Mutating a nanobody against the beta-barrel protein YwiB

The starting design is a 115-residue nanobody modelled against the strands and adjoining loops of YwiB, a bacterial beta-barrel protein.

Target sequence: MIKKKKVIISITDRHGIDGVSQSAEMTTVGTLSGSGDNYCLEYREQDEEMKNSVTTLRVENKRRVLVTRKGDYPTQLVIEKDRRHNCHYSTPAGEMIMGVFAREITSRMTPGGGELKMNFTIDFNSGMVSVNEMKITVREA

Starting design: QLQLVESGGGLVQAGGSMRLSCAASRNIGYYVMGWHRQAPGKQRELVANILDTLAYYADSVKGRFTISRDNTKNTVYLQMNSLKVEDTAVYYCAATNILTGVKYWGQGTQVTVSS

Structure prediction before any mutation:
């Protein structure tokens, strides 16, 4: 049994489309299990009333991050250093393919917290490309 | 912080048409954008959403409502045709970050359909 530890997760998400860069920040309470090269962050969506949406970020070997979301619109995305993944996003209206490629993943995670930083791109079916930098900071709650 | 502001609601007769707009404070291509509605005494329900090129519609509005987006204006629209009294509700714009799952809500705009 991997023991989950209550933590504070702060996410800064910077993304750019057509040369215009924007950022968003959020802080939430969640859990950390594992540390070092292999760990998992989990938090519940702060939707007001109706959702059991749980987001999981699983970091494997400091090179791959699996983003899984459970709830009304399940999602699984793979962000891997130097490897492109075609991620299938299924909806009632059909299937979308998003191409995800990470140039850099930097992770330093101890049992007491740490930081995960990812530089990656997302290609959409429309031909739109998002250039992204995501920084996740973890502290004991 | 992503802010969403709805507009375009009001009073309309049954059989009529109305277009709702949702202006976002930043680029929306990175979000699942959607419209939800809440009628008096009922739970909020999904009406339509759009991600990139894919749009979904609830069965109750399929064929009558169309969701669209203009990424250059950071705006999502809901074109509502053949309106019925049961479409009366407060309509909310919602945005969900495709990676983090964080959801943002607008304040809502009232749509009232009279017979």
């Amino acid at each position: 049994m991997i023991k989950k530890k209550k933590v504070i997760i702060s996410i800064t998400d910077r993304h750019g489309i057509d040369g215009v860069s924007q950022s968003a920040e959020m802080t939430t309470v969640g859990t950390l299990s594992g540390s070092g090269d292999n760990y998992c962050l989990e938090y519940r969506e702060q939707d007001e009333e109706m959702k059991n949406s749980v987001t999981t970020l699983r970091v494997e070997n400091k090179r791959r991050v699996l983003v899984t979301r459970k709830g009304d619109y399940p999602t699984q995305l793979v962000i891997e250093k130097d490897r492109r993944h075609n991620c299938h996003y299924s909806t009632p209206a059909g299937e979308m393919i998003m191409g995800v490629f990470a140039r850099e993943i930097t992770s330093r995670m101890t049992p007491g917290g740490g930081e995960l930083k990812m530089n990656f791109t997302i290609d959409f079916n429309s031909g739109m490309v998002s250039v992204n930098e995501m920084k996740i900071t973890v502290r004991e709650a | 912080q992503l802010q969403l502001v709805e507009s375009g609601g009001g009073l309309v007769q049954a059989g009529g048409s109305m277009r709702l707009s949702c202006a976002a404070s930043r680029n929306i291509g990175y979000y699942v954008m959607g419209w939800h509605r809440q009628a008096p005494g009922k739970q909020r329900e999904l009406v339509a959403n759009i991600l990139d090129t894919l749009a979904y519609y609830a069965d109750s509005v399929k064929g009558r409502f169309t969701i669209s987006r203009d990424n250059t204006k950071n705006t999502v629209y809901l074109q509502m045709n053949s309106l019925k009294v049961e479409d009366t509700a407060v309509y909310y714009c919602a945005a969900t970050n495709i990676l983090t799952g964080v959801k943002y809500w607008g304040q809502g705009t009232q749509v009232t359909v009279s017979s």

Residues are numbered sequentially along each chain, not by an antibody scheme. All structures and outcomes here come from computation, not experiment.

All three binding loops take part. In CDR1, Y30 lies against target H15, I122, S130 and N132. In CDR2, D52 hydrogen-bonds to target N125 and S126, and L54 covers target G94 to M96. In CDR3, L99 meets target F120 and M134, T100 touches target I11, and K103 pairs with target D47.

Consider L99Y, which is predicted to worsen binding greatly. The leucine rests on nonpolar target F120 and M134, and its backbone hydrogen-bonds to target R69. The mutant cannot be placed reliably, so it is only an inference that tyrosine is too bulky or polar here. The start remains the working design.

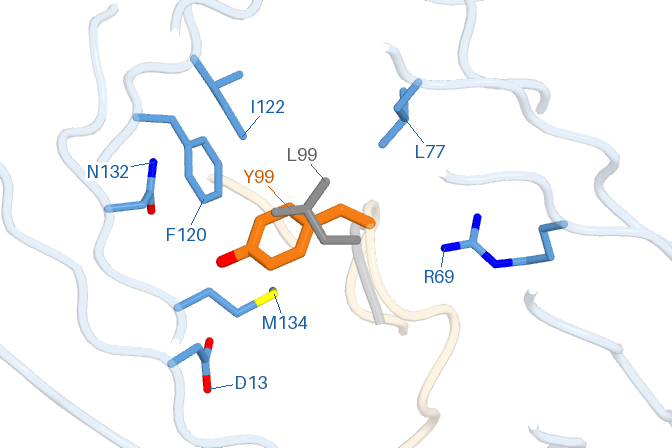
L99Y, with the old side chain gray, the new one orange, and target residues including R69, F120 and M134 blue. In every panel, a dashed line is a polar contact in that particular model; a bond that most other predictions lack is treated as absent in the text.

Here Y30M+T100L is examined, and predicted binding is greatly enhanced. M30 gives up the tyrosine's hydrogen bond to target N132 but reaches target F124. L100 loses a backbone hydrogen bond to target Y43 while extending from target I11 across A24, E25 and M26. Better nonpolar packing probably outweighs the lost bonds, though neither mutation can be credited alone. Both are carried forward.

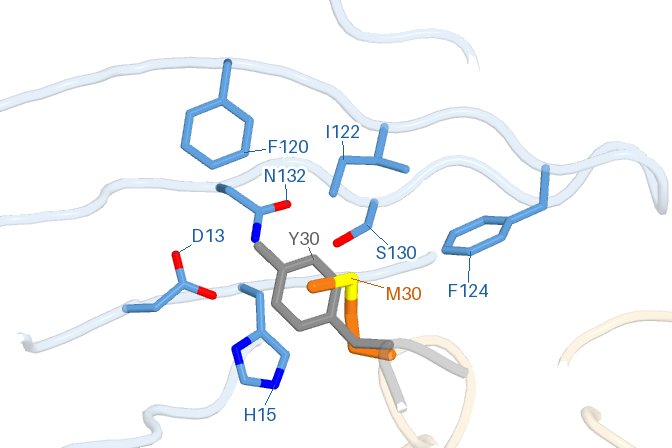
Y30M among target H15, I122, F124, S130 and N132.

Next to the working design, the R26T mutant is predicted to bind better. Either side chain touches target Q22, so the local contact explains little. Nearby, binder N27 gains a hydrogen bond to the backbone of target V20 and binder Y31 settles against target Q22, suggesting that the shorter residue helps CDR1 seat itself. R26T is kept.

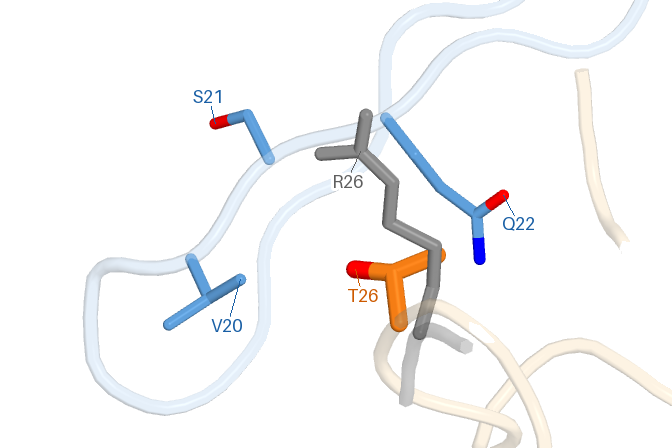
R26T beside target V20, S21 and Q22.

With L51A+N97H in place, the binder is expected to bind better. A51 largely gives up the leucine's contact with target Y89 and M96. Where N97 only grazes the target in the working design, H97 hydrogen-bonds to target D13 and lies against A24. The ring's longer reach may be what helps, or the smaller alanine may let neighbours approach, as binder V32 now meets target T91. Both mutations join the working design.

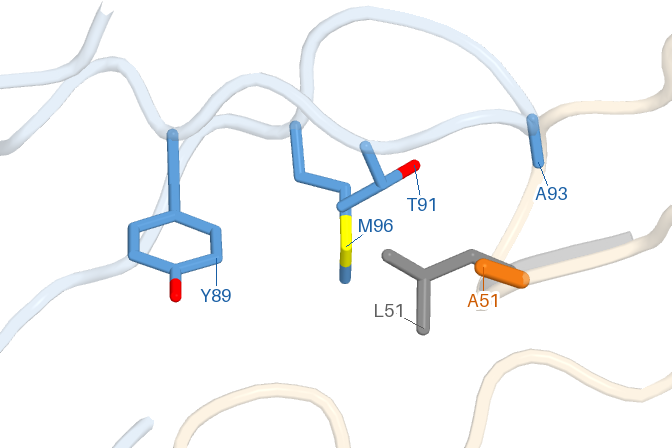
L51A near target Y89, T91, A93 and M96.

Introduce V32H+D52H and what you get is a decline in predicted binding. Binder position 32 trades target T91 for Y89. H52 touches target M96 and F124 but lacks the aspartate's hydrogen bonds to target N125 and S126. A compact acceptor seems to suit that loop, although H32 may share the blame. Neither mutation is kept.

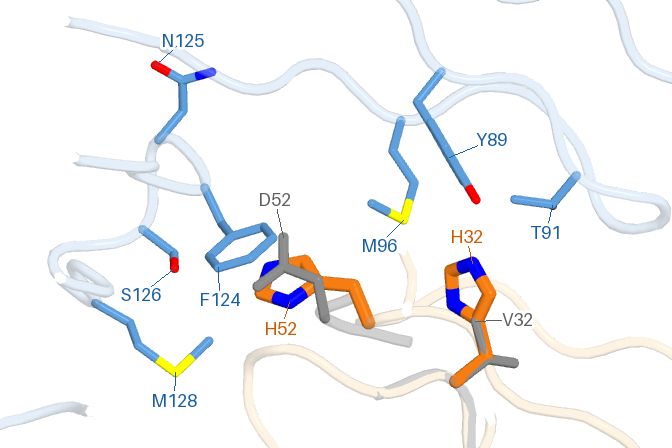
V32H+D52H with target Y89, T91, F124, N125 and S126.

Predicted binding, given G29R+V102L, drops sharply. R29 reaches target M128 and S130, where glycine makes little contact, and L102 meets target M26 just as valine does. However, binder N27 loses target I17 and V20, and binder M30 loses target F124. A side chain at 29 may unsettle the rest of CDR1. The pair is set aside.

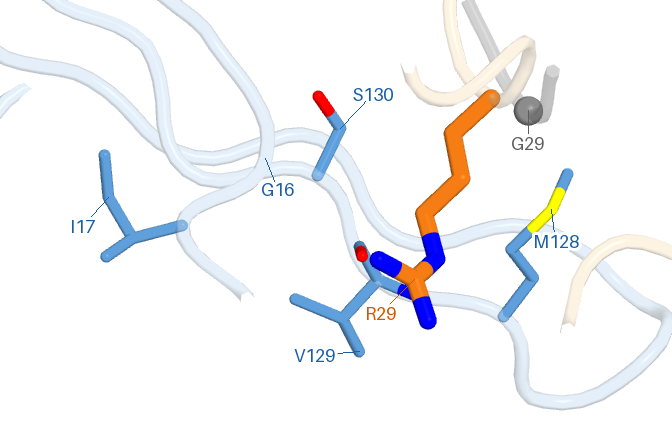
G29R near target I17, M128 and S130.

Consider L54D+L99G, which worsens modelled binding. D54 only skims the target where leucine covers G94, E95 and M96, and G99 has no side chain to put against target Y89, F120 and M134. Losing nonpolar packing in both places is the likely cost, and the leucines stay.

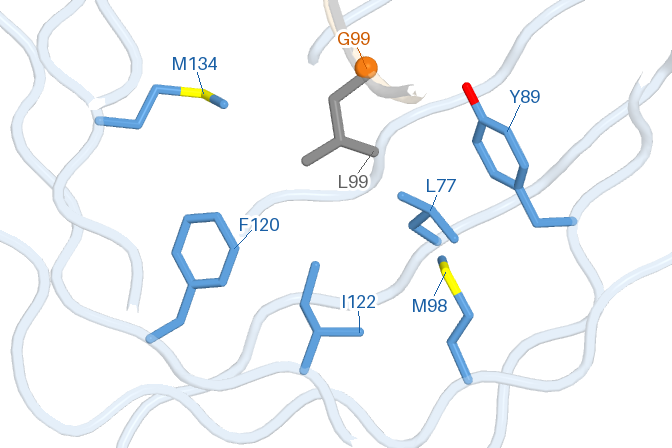
L99G among target Y89, F120 and M134.

Here L100H is examined, and computed binding is greatly diminished. Leucine spans target I11, D13, A24, E25 and M26, whereas histidine retains only M26. As a lone mutation, this shows that position 100 matters in itself, probably because a flat, polar ring fits these strands less well than a branched aliphatic chain. L100 stays.

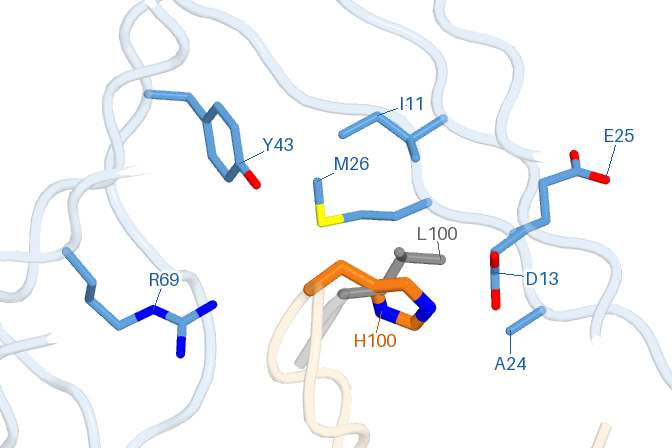
L100H against target I11, D13, A24, E25 and M26.

Next to the working design, the L54T+H97N mutant is predicted to bind worse. T54 hydrogen-bonds to the backbone of target A93 but no longer covers E95 and M96. N97 loses the histidine's bond to target D13 and hardly reaches the surface. Both replacements may simply be too short, and neither is adopted.

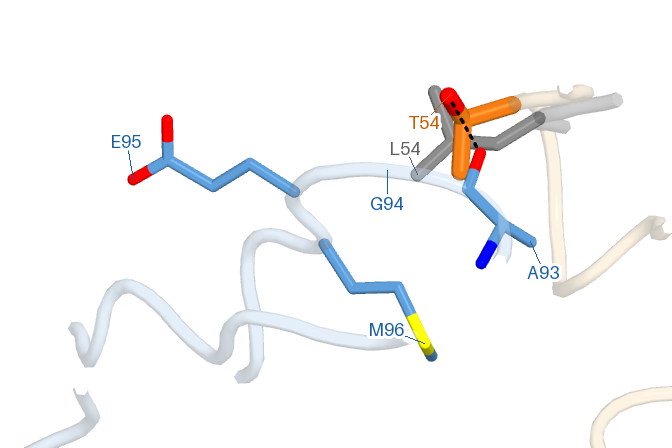
L54T beside target A93, G94, E95 and M96.

With L54Y+Y56L in place, the binder is expected to bind far worse. Y54 leaves target G94 and E95 for F124 and a hydrogen bond to the backbone of target I97. L56 keeps target A93 and adds G94 and M96. The whole nanobody shifts, and CDR1 loses contacts with target I17, V20 and F124, which may outweigh the gains. The working design is unchanged.

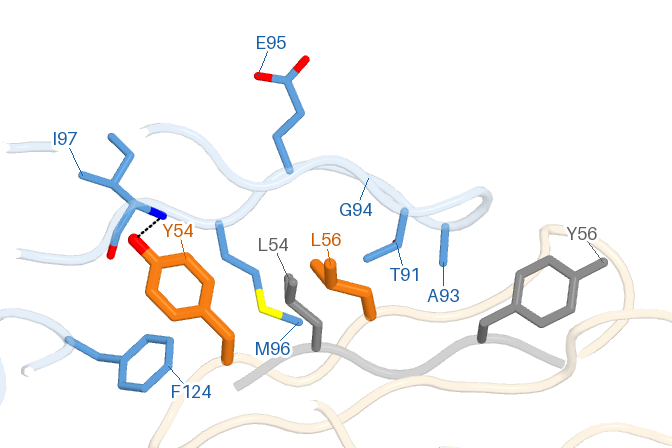
L54Y+Y56L with target A93, G94, M96, I97 and F124.

Introduce G29I+L100K and you get a steep decline in predicted binding. I29 adds packing on target I17, F124 and M128 to S130, yet binder N27 and M30 lose the same contacts as with R29, again suggesting that the loop needs glycine. K100 keeps most of the leucine's contacts and bonds to the backbone of target A24, but brings a charge near nonpolar target I11 and M26. Both are dropped.

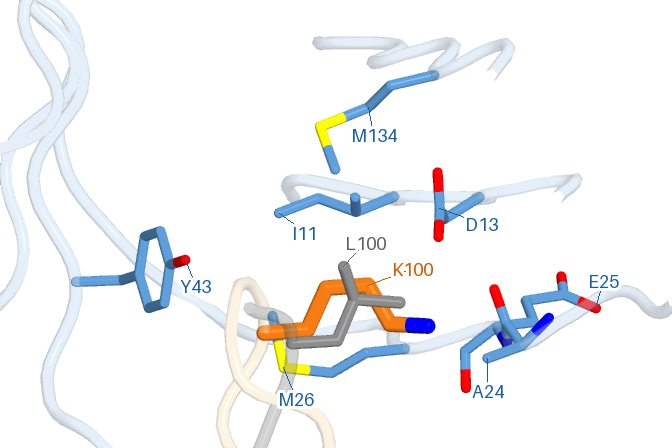
L100K against target I11, A24, E25 and M26.

Modelled binding, given M30R+L99F, drops a long way. R30 forms a salt bridge with target D13 and hydrogen bonds to S130 and V131, but abandons the methionine's packing on target I122 and F124. F99 keeps target F120 and M134, exchanging Y89 for L77 and I122. Burying a charge or fitting a rigid ring may cost more than the new contacts return. M30 and L99 stay.

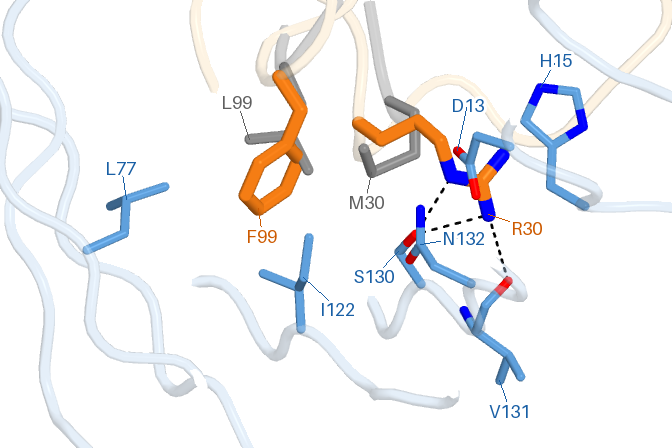
M30R+L99F among target D13, H15, L77, I122 and S130.

Consider H97Y, which is predicted to worsen binding. Tyrosine keeps the histidine's contacts with target D13 and A24 and adds hydrogen bonds to target H15 and N132, so local contacts do not explain the result. The larger ring may disturb the fit elsewhere, since binder N27, N49 and T53 each lose an interaction. H97 is retained.

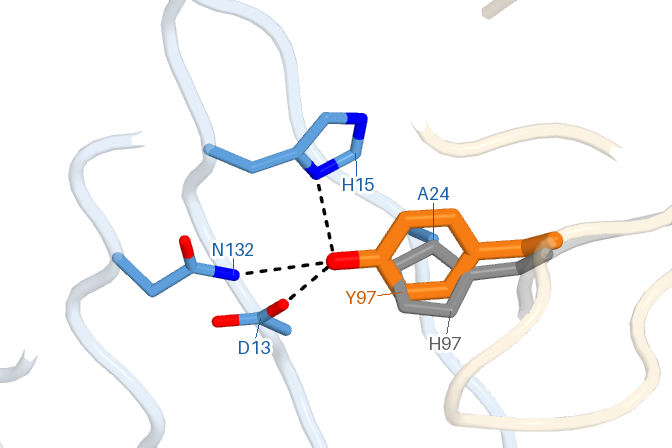
H97Y with target D13, H15, A24 and N132.

Here Y56R+L99P is examined, and predicted binding is diminished. R56 touches target A93, as tyrosine does. P99 gains backbone hydrogen bonds to target R69 and Y89 and lies against L77 and I122, but leaves target F120 and M134, plausibly the more valuable partners. Neither mutation goes forward.

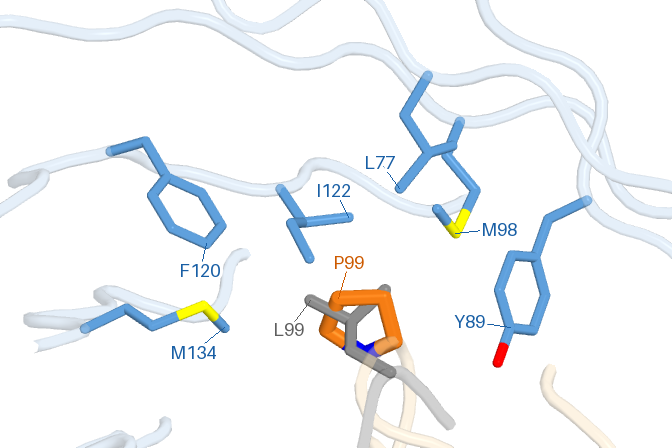
L99P among target L77, Y89, F120, I122 and M134.

Next to the working design, the I98F+L99Y mutant is computed to bind worse. F98 preserves the isoleucine's contacts with target Y89 and M96 and adds F124. Y99 still reaches target F120 and M134 and bonds to D13 and N132, but loses target Y89. Binder Y31, V32 and N49 also lose interactions, perhaps because the added rings crowd the interface. The pair is not kept.

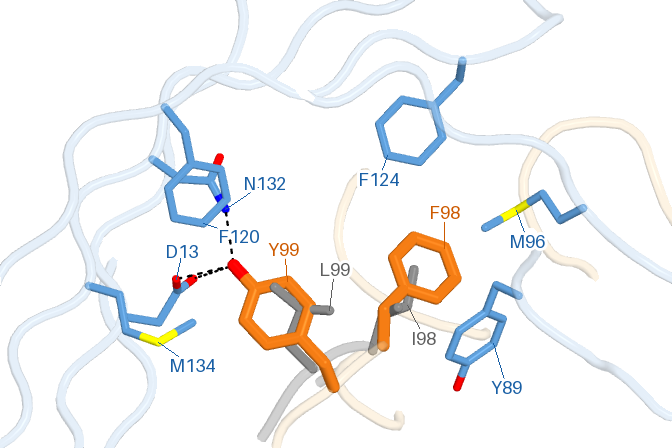
I98F+L99Y with target D13, Y89, M96, F120 and N132.

With D52L+L99G in place, the binder is expected to bind much worse. L52 touches target M96 and F124, but its side chain cannot replace the aspartate's hydrogen bonds to target N125 and S126. G99 bonds through its backbone to target R69 and Y89 while vacating F120 and M134. A polar anchor and a nonpolar one appear to be lost together, and both mutations are discarded.

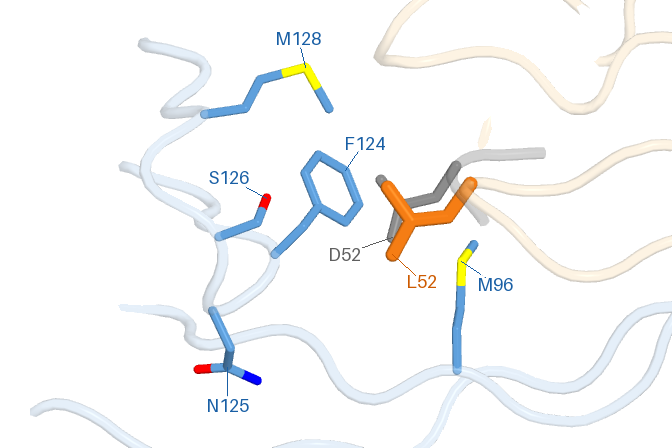
D52L beside target M96, F124, N125 and S126.

The best design overall carries R26T+Y30M+L51A+N97H+T100L. It is predicted to bind far better than the start, and its interface is modelled with confidence.

Final design: QLQLVESGGGLVQAGGSMRLSCAASTNIGMYVMGWHRQAPGKQRELVANIADTLAYYADSVKGRFTISRDNTKNTVYLQMNSLKVEDTAVYYCAATHILLGVKYWGQGTQVTVSS

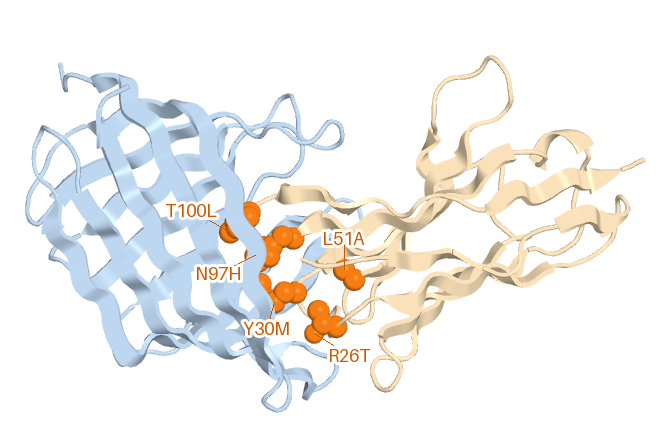
The final complex, with the target pale blue, the binder pale orange, and side chains that differ from the start as orange spheres.

Against YwiB, the predictions favor flexible, medium-sized nonpolar side chains at the main packing sites: L99 on target Y89, F120 and M134, L100 across target I11 and A24 to M26, M30 by target I122 and F124, and L54 over target G94 to M96. Around these they favor well-matched polar groups, with D52 at the target's N125 and S126 loop and H97 at target D13. Binder K103, never varied, pairs with target D47 and E49. Small residues appear to suit binder positions 26, 29 and 51.

The predictions argue against rings at binder positions 99 and 100, charges at 30, 54 and 100, shortening either L54 or L99, and adding bulk at G29 or H97, though much of this rests on paired mutations. They favor a side chain that fits its own site and leaves its neighbours seated over one that merely adds contacts.